# Side-chain recognition between a minibinder and L-carnitine dehydrogenase

The target, L-carnitine dehydrogenase from Burkholderiales (possibly a single domain of it): MTLALPSTTLSVDPAWIDEYGHMNAAHYVGIFDRVGFQLLREVGVGLDYTEATRCGIYTMNVHVAYLREVLAGDPLALRIRLLEADDKRLLCLMELMQTRDGYVAATMEQLSLHVDLDTRRAKPFPPELAQRLARTVAEHAAQPLPQGYRRLLPLKPPR

The starting design, a 64-residue minibinder: DEDEFKELMREVIDSWKKELKKAYDSGDKDGYDSAYGILWILYRNYYGNLSEEEFQEKVKKILS

Modelled complex:
């Protein structure tokens, strides 16, 4: 399997496995949260950005799809795709892949809002970051989406 | 507007609290575990330095 988007590998921790040999749904969400946040550094947000600017992204909502089970010891990769961004919002899709048999085990859409962490107010991305995010969205759009994937979260709340 | 953003977060959190409670009451283990994980993300972002113990207390209140 070829991973063309920002990605990293991991393996199923035996502690994540239930009595039927399957990974608990909460651990899928936990993996997306922790590992997905680490991958966001590659697109210009994360701890270094926050230390420099005192701004970060708040997760406003997620949508998780559980597509296929993984078992103890399965080789996994998580990859991230930026789906859309505007002046202060970012929507991404994370895919958890089982790499031995080549399937997507789960996906998470994550809607985030750029926030000044001292005032806790939403504010626009700095112009350079906004341009970088827009370019990254365009670059990621050239990569195939997971089979059957249908986006659920809008970038802006419906009125 | 700051108030609009915070109200939206509260609505999303409240929706997931209802999903957690519904899954709990119906014995839906997968639904419960999914909602639990999602609420953990949202509460940590909304409250900042929320410990797992503090989160578990919030879950107790949801389920009571």
């Amino acid at each position: 399997m070829t991973l063309a988007l920002p990605s990293t590998t991991l393996s199923v921790d035996p502690a994540w496995i239930d009595e039927y040999g399957h990974m608990n749904a909460a651990h899928y969400v936990g993996i997306f949260d922790r590992v997905g946040f680490q991958l966001l550094r590659e697109v210009g947000v994360g701890l270094d950005y926050t230390e420099a600017t005192r701004c970060g992204i708040y997760t406003m909502n997620v949508h998780v799809a559980y597509l296929r089970e993984v078992l103890a010891g399965d080789p996994l990769a998580l990859r991230i795709r930026l789906l859309e961004a505007d002046d202060k919002r970012l929507l991404c899709l994370m895919e958890l892949m089982q790499t031995r048999d080549g399937y997507v085990a789960a996906t998470m859409e994550q809607l985030s809002l750029h926030v000044d962490l001292d005032t806790r107010r939403a504010k626009p991305f700095p112009p350079e970051l906004a341009q970088r995010l827009a370019r990254t969205v365009a670059e990621h759009a050239a990569q195939p989406l997971p089979q059957g994937y249908r986006r659920l979260l809008p970038l802006k709340p419906p009125r | 507007d700051e108030d609009e953003f915070k109200e939206l977060m509260r609505e999303v959190i409240d929706s997931w609290k209802k999903e957690l409670k519904k899954a709990y009451d119906s014995g839906d283990k997968d639904g419960y575990d999914s909602a639990y994980g999602i609420l953990w993300i949202l509460y940590r972002n909304y409250y900042g330095n929320l410990s797992e113990e503090e989160f578990q207390e919030k879950v107790k209140k949801i389920l009571s």

The site on the target combined a strand running from Y58 to Y66 with a helical patch bearing A25, V29 and D33, flanked by the basic R120 and R121. The binder's first helix lay over target M60 and N61, while its second helix spanned the strand and the helical patch.

All structures and binding effects described here were computed, and none was measured. Each variant was made from and compared with the incumbent, the best design up to that point.

## 1. D33W and I38M

In the binder's second helix, D33 rested on target A25, and I38 lay against target V29, V62 and V64. Mutating them to tryptophan and methionine was predicted to be deleterious, and the starting design remained the incumbent. The variant could not be placed reliably on the target. Either replacement may have fitted poorly, but their effects could not be separated.

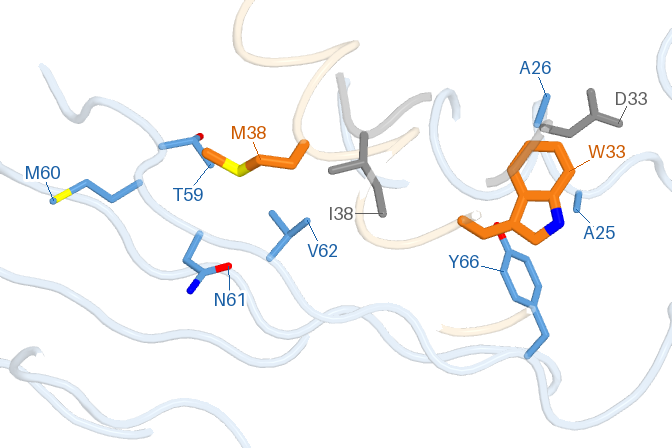
D33W and I38M, with old side chains in gray, new ones in orange, and target residues including A25, V62 and Y66 in blue. Only one of the repeated predictions is pictured each time, with dashes for its possible hydrogen bonds; the text goes by what most predictions agree on, which may be fewer bonds.

## 2. D30H

Binder D30, in the second helix, only grazed target A25. Histidine in its place gave a far better predicted binder, which became the incumbent. H30 packed against target Y66, suggesting that an aromatic ring suited the tyrosine better than a small, strongly hydrated carboxylate.

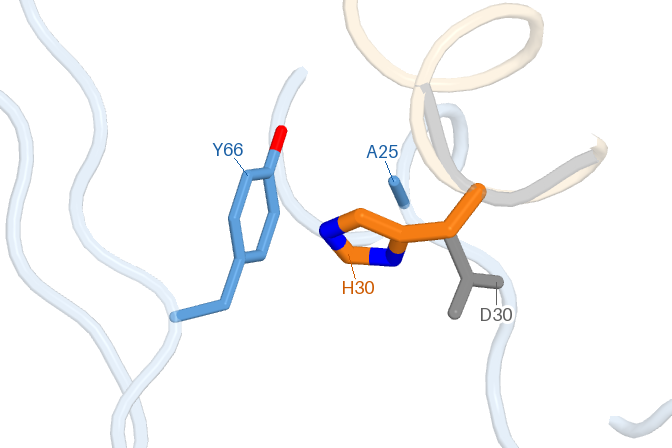
D30H beside target A25 and Y66.

## 3. K6E and S34N

Binder K6, in the first helix, had no lasting partner, while S34, in the second, touched target Y66 and hydrogen-bonded to it. With glutamate and asparagine at these positions, predicted binding was essentially unchanged, and the incumbent stood. E6 formed a salt bridge with target R120 and N34 preserved both interactions with the tyrosine, but binder I38 lost contact with target V64. The added ion pair brought no evident net benefit.

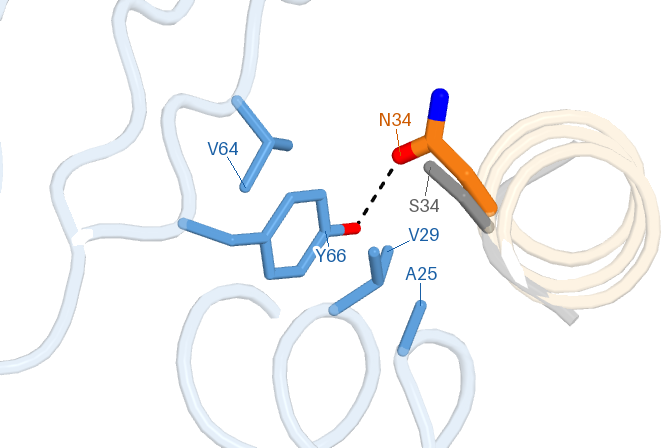
S34N with target A25, V29, V64 and Y66.

## 4. E4W and L42Q

Binder E4, in the first helix, made no persistent contact, and L42, in the second, brushed target T59, M60 and N61. The double mutation was predicted to be strongly deleterious and was discarded. No dependable bound structure emerged. Burying a polar glutamine against the strand may have been costly, although the bulky tryptophan could also have been responsible.

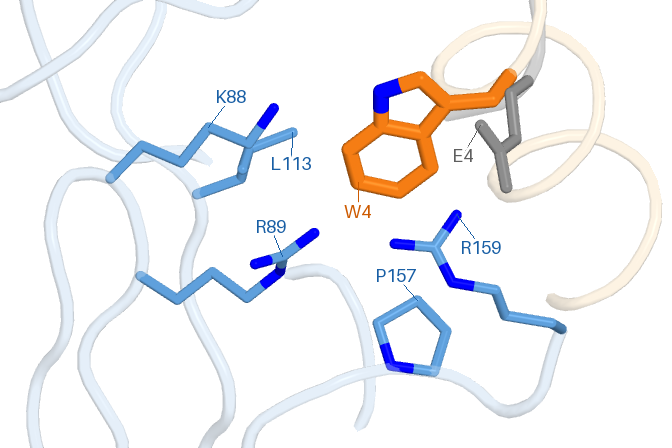
E4W with target K88, R89, L113 and P157.

## 5. F5M and D33Y

Binder F5, in the first helix, nestled among target Y58, M60 and L113, while binder D33 touched target N24 and A25. Together, the mutations were predicted to be neutral, and neither was retained. M5 gave up target Y58, Y33 additionally reached target A26, and binder N45 gained a backbone hydrogen bond to target R120. Both mutations may have been tolerated, or a loss may have offset a gain.

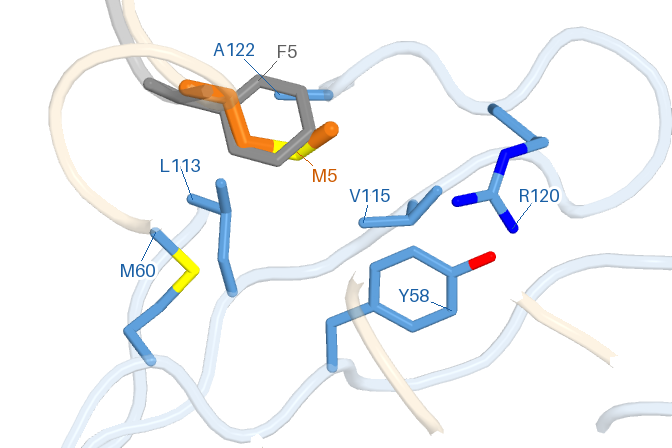
F5M among target Y58, M60, L113 and V115.

## 6. Y43M and E52F

Neither binder Y43, in the second helix, nor E52, in the third, engaged the target steadily. The variant was about level with the incumbent by the score and was set aside. M43 and F52 likewise found no regular partners, which probably explained the lack of effect.

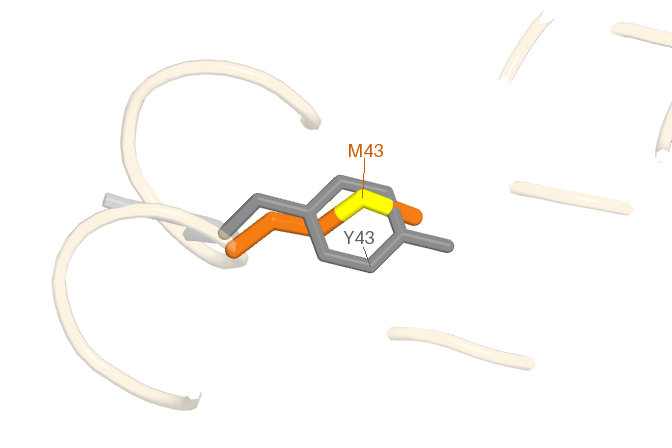
Y43M, with no target residue near enough to be drawn.

## 7. E4D and D33R

Binder E4, which lacked a stable contact, was shortened, and the charge of binder D33, against target N24 and A25, was reversed. Predicted binding was sharply reduced, so the incumbent stayed. D4 remained unengaged, and R33 only skimmed target A25 and A26. A long, cationic side chain may have fitted this patch poorly, but a contribution from E4D could not be excluded.

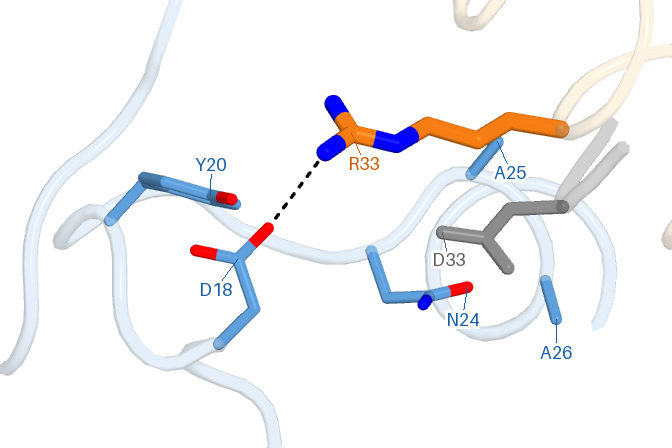
D33R near target D18, Y20, N24, A25 and A26.

## 8. R44K

Binder R44, in the second helix, formed a salt bridge with target D33. Its mutation to lysine was predicted to be neutral and was not adopted. K44 made the same bridge, suggesting that either cationic group could serve.

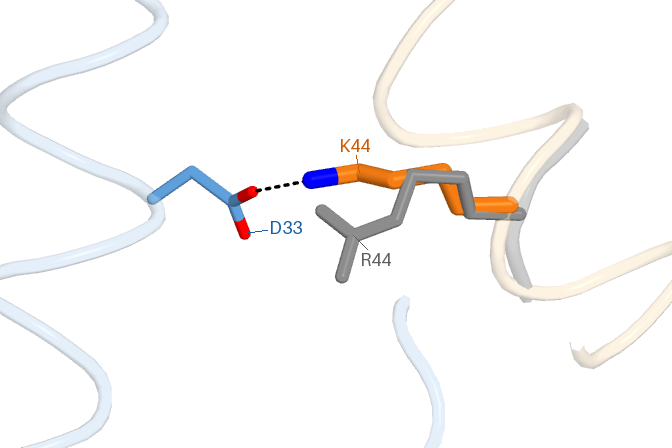
R44K opposite target D33.

## 9. L42M

Binder L42 made only glancing contact with target T59, M60 and N61. The methionine variant was a poorer predicted binder, and leucine was kept. M42 packed more fully on target T59 and M60, while binder N45 lost its packing on target T59 and gained a backbone hydrogen bond to target R120. The longer side chain may have made its contacts at a neighbor's expense.

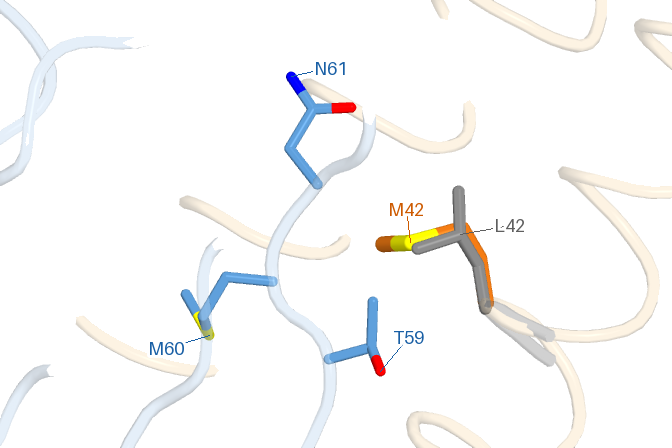
L42M alongside target T59, M60 and N61.

## 10. N45L

Binder N45, in the second helix, lay against target Y58 and T59 and hydrogen-bonded to the latter's backbone. The leucine variant was far inferior by the score and was dropped. Its position on the target was uncertain. Leucine is similar in size to asparagine but lacks the amide, so loss of the bond to the strand was a likely cause.

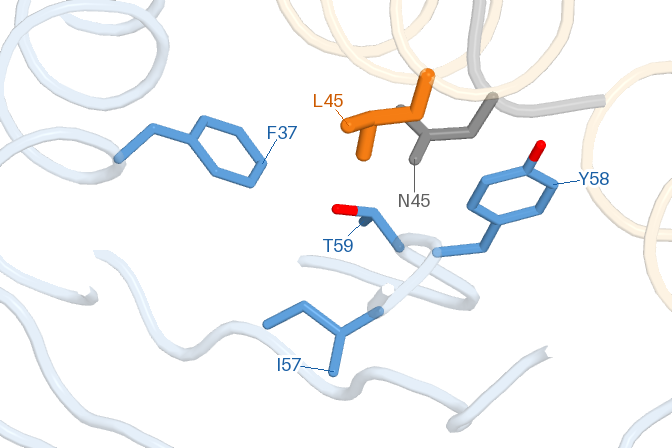
N45L with target F37, I57, Y58 and T59.

## 11. E2A

Binder E2, in the N-terminal loop, packed against target R121 and formed a salt bridge with it. Truncation to alanine left predicted binding about the same, and the incumbent held. A2 still touched the arginine without the bridge, consistent with the modest worth of many ion pairs at flexible chain ends.

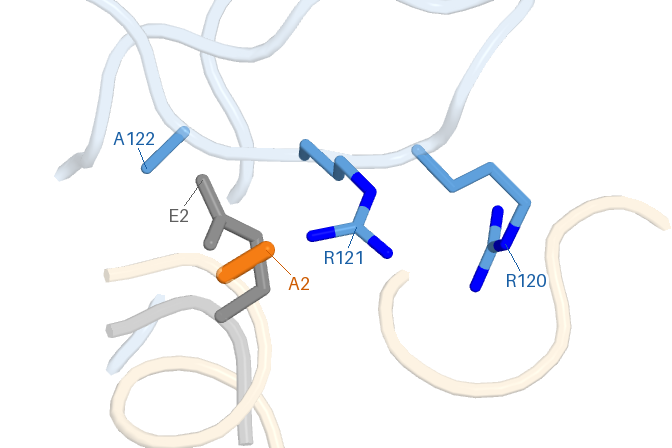
E2A near target R120, R121 and A122.

## 12. S34V

Binder S34 both contacted and hydrogen-bonded to target Y66. Valine here was predicted to be highly deleterious and was not kept. V34 still touched the tyrosine but made no hydrogen bond, and binder I38 lost target V64. That valine contact had also disappeared in the neutral variant 3, so the missing bond, or the branched side chain's poor fit in a helix, was the likelier explanation.

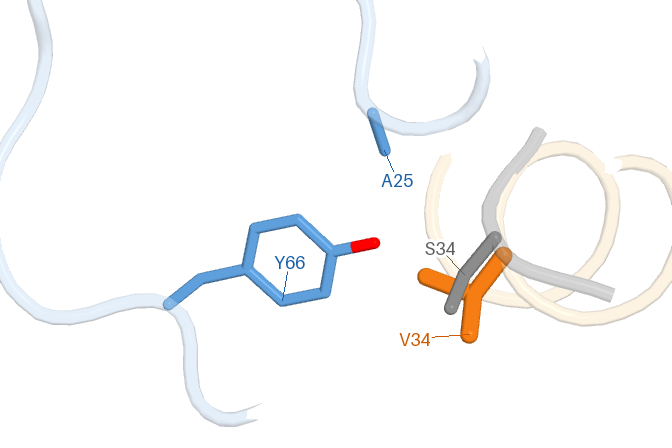
S34V beside target A25 and Y66.

## 13. V12S

Binder V12, in the first helix, rested against target N61. Serine improved predicted binding, and this variant became the incumbent. S12 kept that contact and added a hydrogen bond to the backbone of target M60, plausibly satisfying a polar group that valine could not. Elsewhere, binder E4 gained a salt bridge with target K88, and target R120 gained packing from binder F5 and a backbone hydrogen bond from binder N45. Binder I38 parted from target V64.

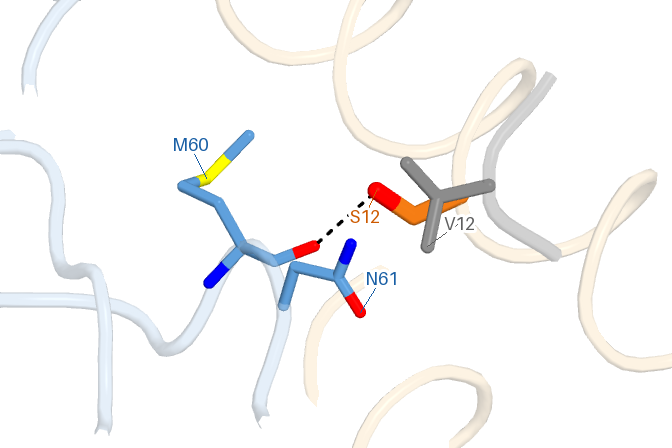
V12S next to target M60 and N61.

## 14. S34N

Binder S34, still packed against and hydrogen-bonded to target Y66, was mutated to asparagine on its own. The change was predicted to be neutral, and the incumbent kept its serine. N34 reproduced both interactions, suggesting that an amide could stand in for the hydroxyl.

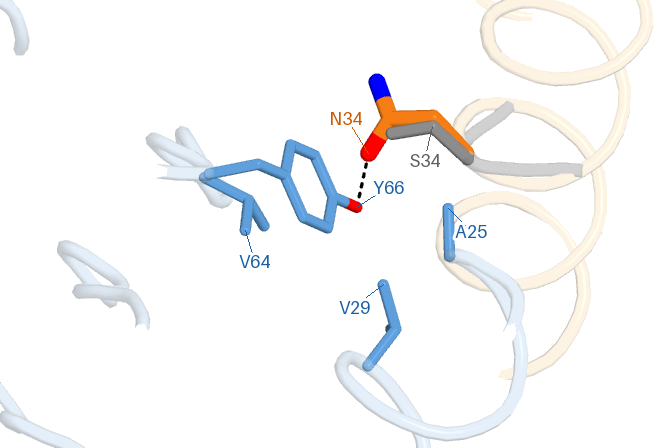
S34N near target A25, V29, V64 and Y66.

## 15. L8D and S34N

Binder L8, in the first helix, touched target M60 and P157, and its mutation to aspartate was combined with S34N opposite target Y66. The variant was superior by the score, and both mutations passed into the incumbent. N34 maintained its hydrogen bond, D8 retained only target P157, and binder E4 newly packed on target K88 and A122. Since S34N alone had been neutral, the gain probably required L8D, by itself or in combination. An added negative charge may have suited the basic region around target K88.

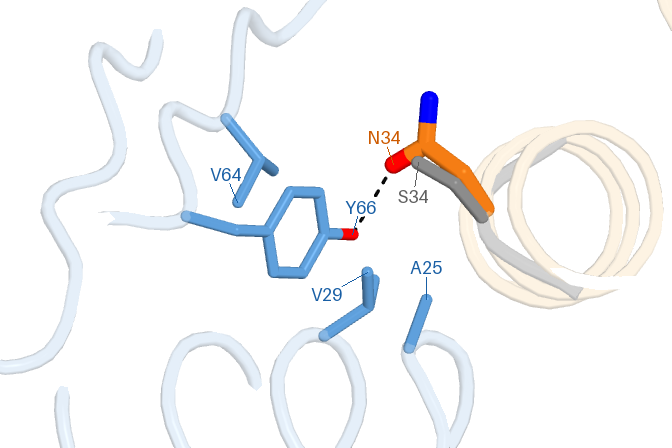
S34N shown with target A25, V29, V64 and Y66.

## 16. G37F

Binder G37, in the second helix, scarcely reached target A26 and V29. Phenylalanine reduced predicted binding, and glycine was retained. The ring packed on both residues, and binder D33 gained a hydrogen bond to target N24. However, binder D33, I41 and N45 lost their packing on target A25, V29 and T59, respectively, as though the added bulk had wedged the helix away.

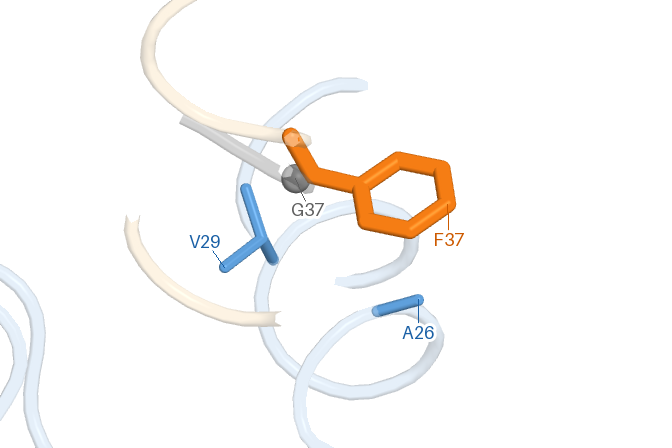
G37F facing target A26 and V29.

## 17. N34L

Binder N34 lay against target Y66 and shared a hydrogen bond with it. Leucine gave a poorer predicted binder, leaving the incumbent in place. L34 packed on target V64 and Y66 without that bond. Binder L42 and N45 also lost packing on target T59, and binder R44 lost its bridge to target D33. As with valine, nonpolar contact apparently could not replace the polar interaction.

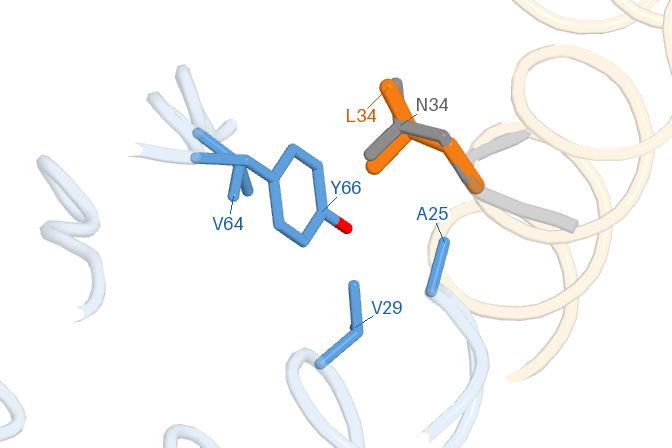
N34L with target A25, V29, V64 and Y66.

## 18. D33Q and I38L

Binder D33 contacted target N24 and A25, and binder I38 sat against target V29 and V62. With glutamine and leucine in their places, predicted binding was greatly reduced, and neither mutation was kept. No trustworthy complex was obtained, so contacts could not explain the result. Both variants that altered I38 fared poorly, hinting that its shape mattered, but both also altered binder D33.

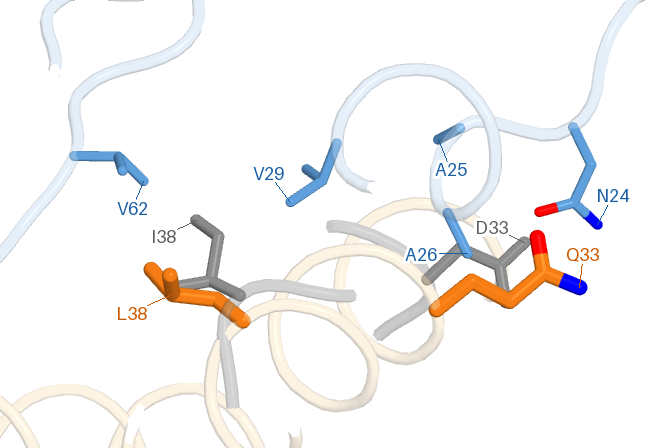
D33Q and I38L with target N24, A25, A26, V29 and V62.

## The best design and what the target favored

The best design was variant 15, carrying L8D, V12S, D30H and S34N: DEDEFKEDMRESIDSWKKELKKAYDSGDKHGYDNAYGILWILYRNYYGNLSEEEFQEKVKKILS

It was a far better predicted binder than the starting design, and its interface was modelled with confidence.

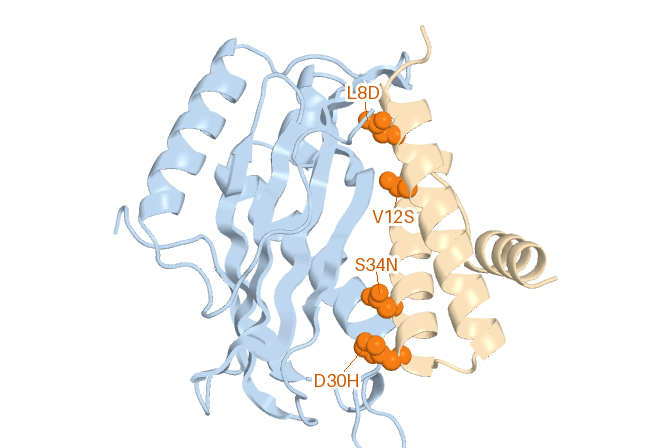
The whole final complex, with the target in pale blue, the binder in pale orange, and side chains that differ from the start as orange spheres.

The predictions favored compact hydrogen-bonding side chains along the target strand: serine at binder position 12 for the backbone of target M60, asparagine at 45 for the backbone of target T59, and serine or asparagine at 34 for target Y66. Aliphatic residues were inferior at each position. Histidine at binder position 30, also against the tyrosine, gave the largest predicted improvement.

Nonpolar packing surrounded these bonds, with binder F5 among target Y58, M60, L113 and V115, and binder I38 and I41 on target V29. The predictions supported keeping binder G37 and L42, where phenylalanine and methionine, respectively, added local contacts but disturbed others.

At the margins, the favored design set acidic binder residues against basic target ones, D3 with R121 and E4 with K88 and R89, and carried aspartate at position 8. Either arginine or lysine at binder position 44 served opposite target D33. Adding or removing a salt bridge at binder position 6 or 2 appeared to matter little. Above all, the predictions favored preserving the hydrogen bonds to the strand and avoiding bulk that unsettled the second helix.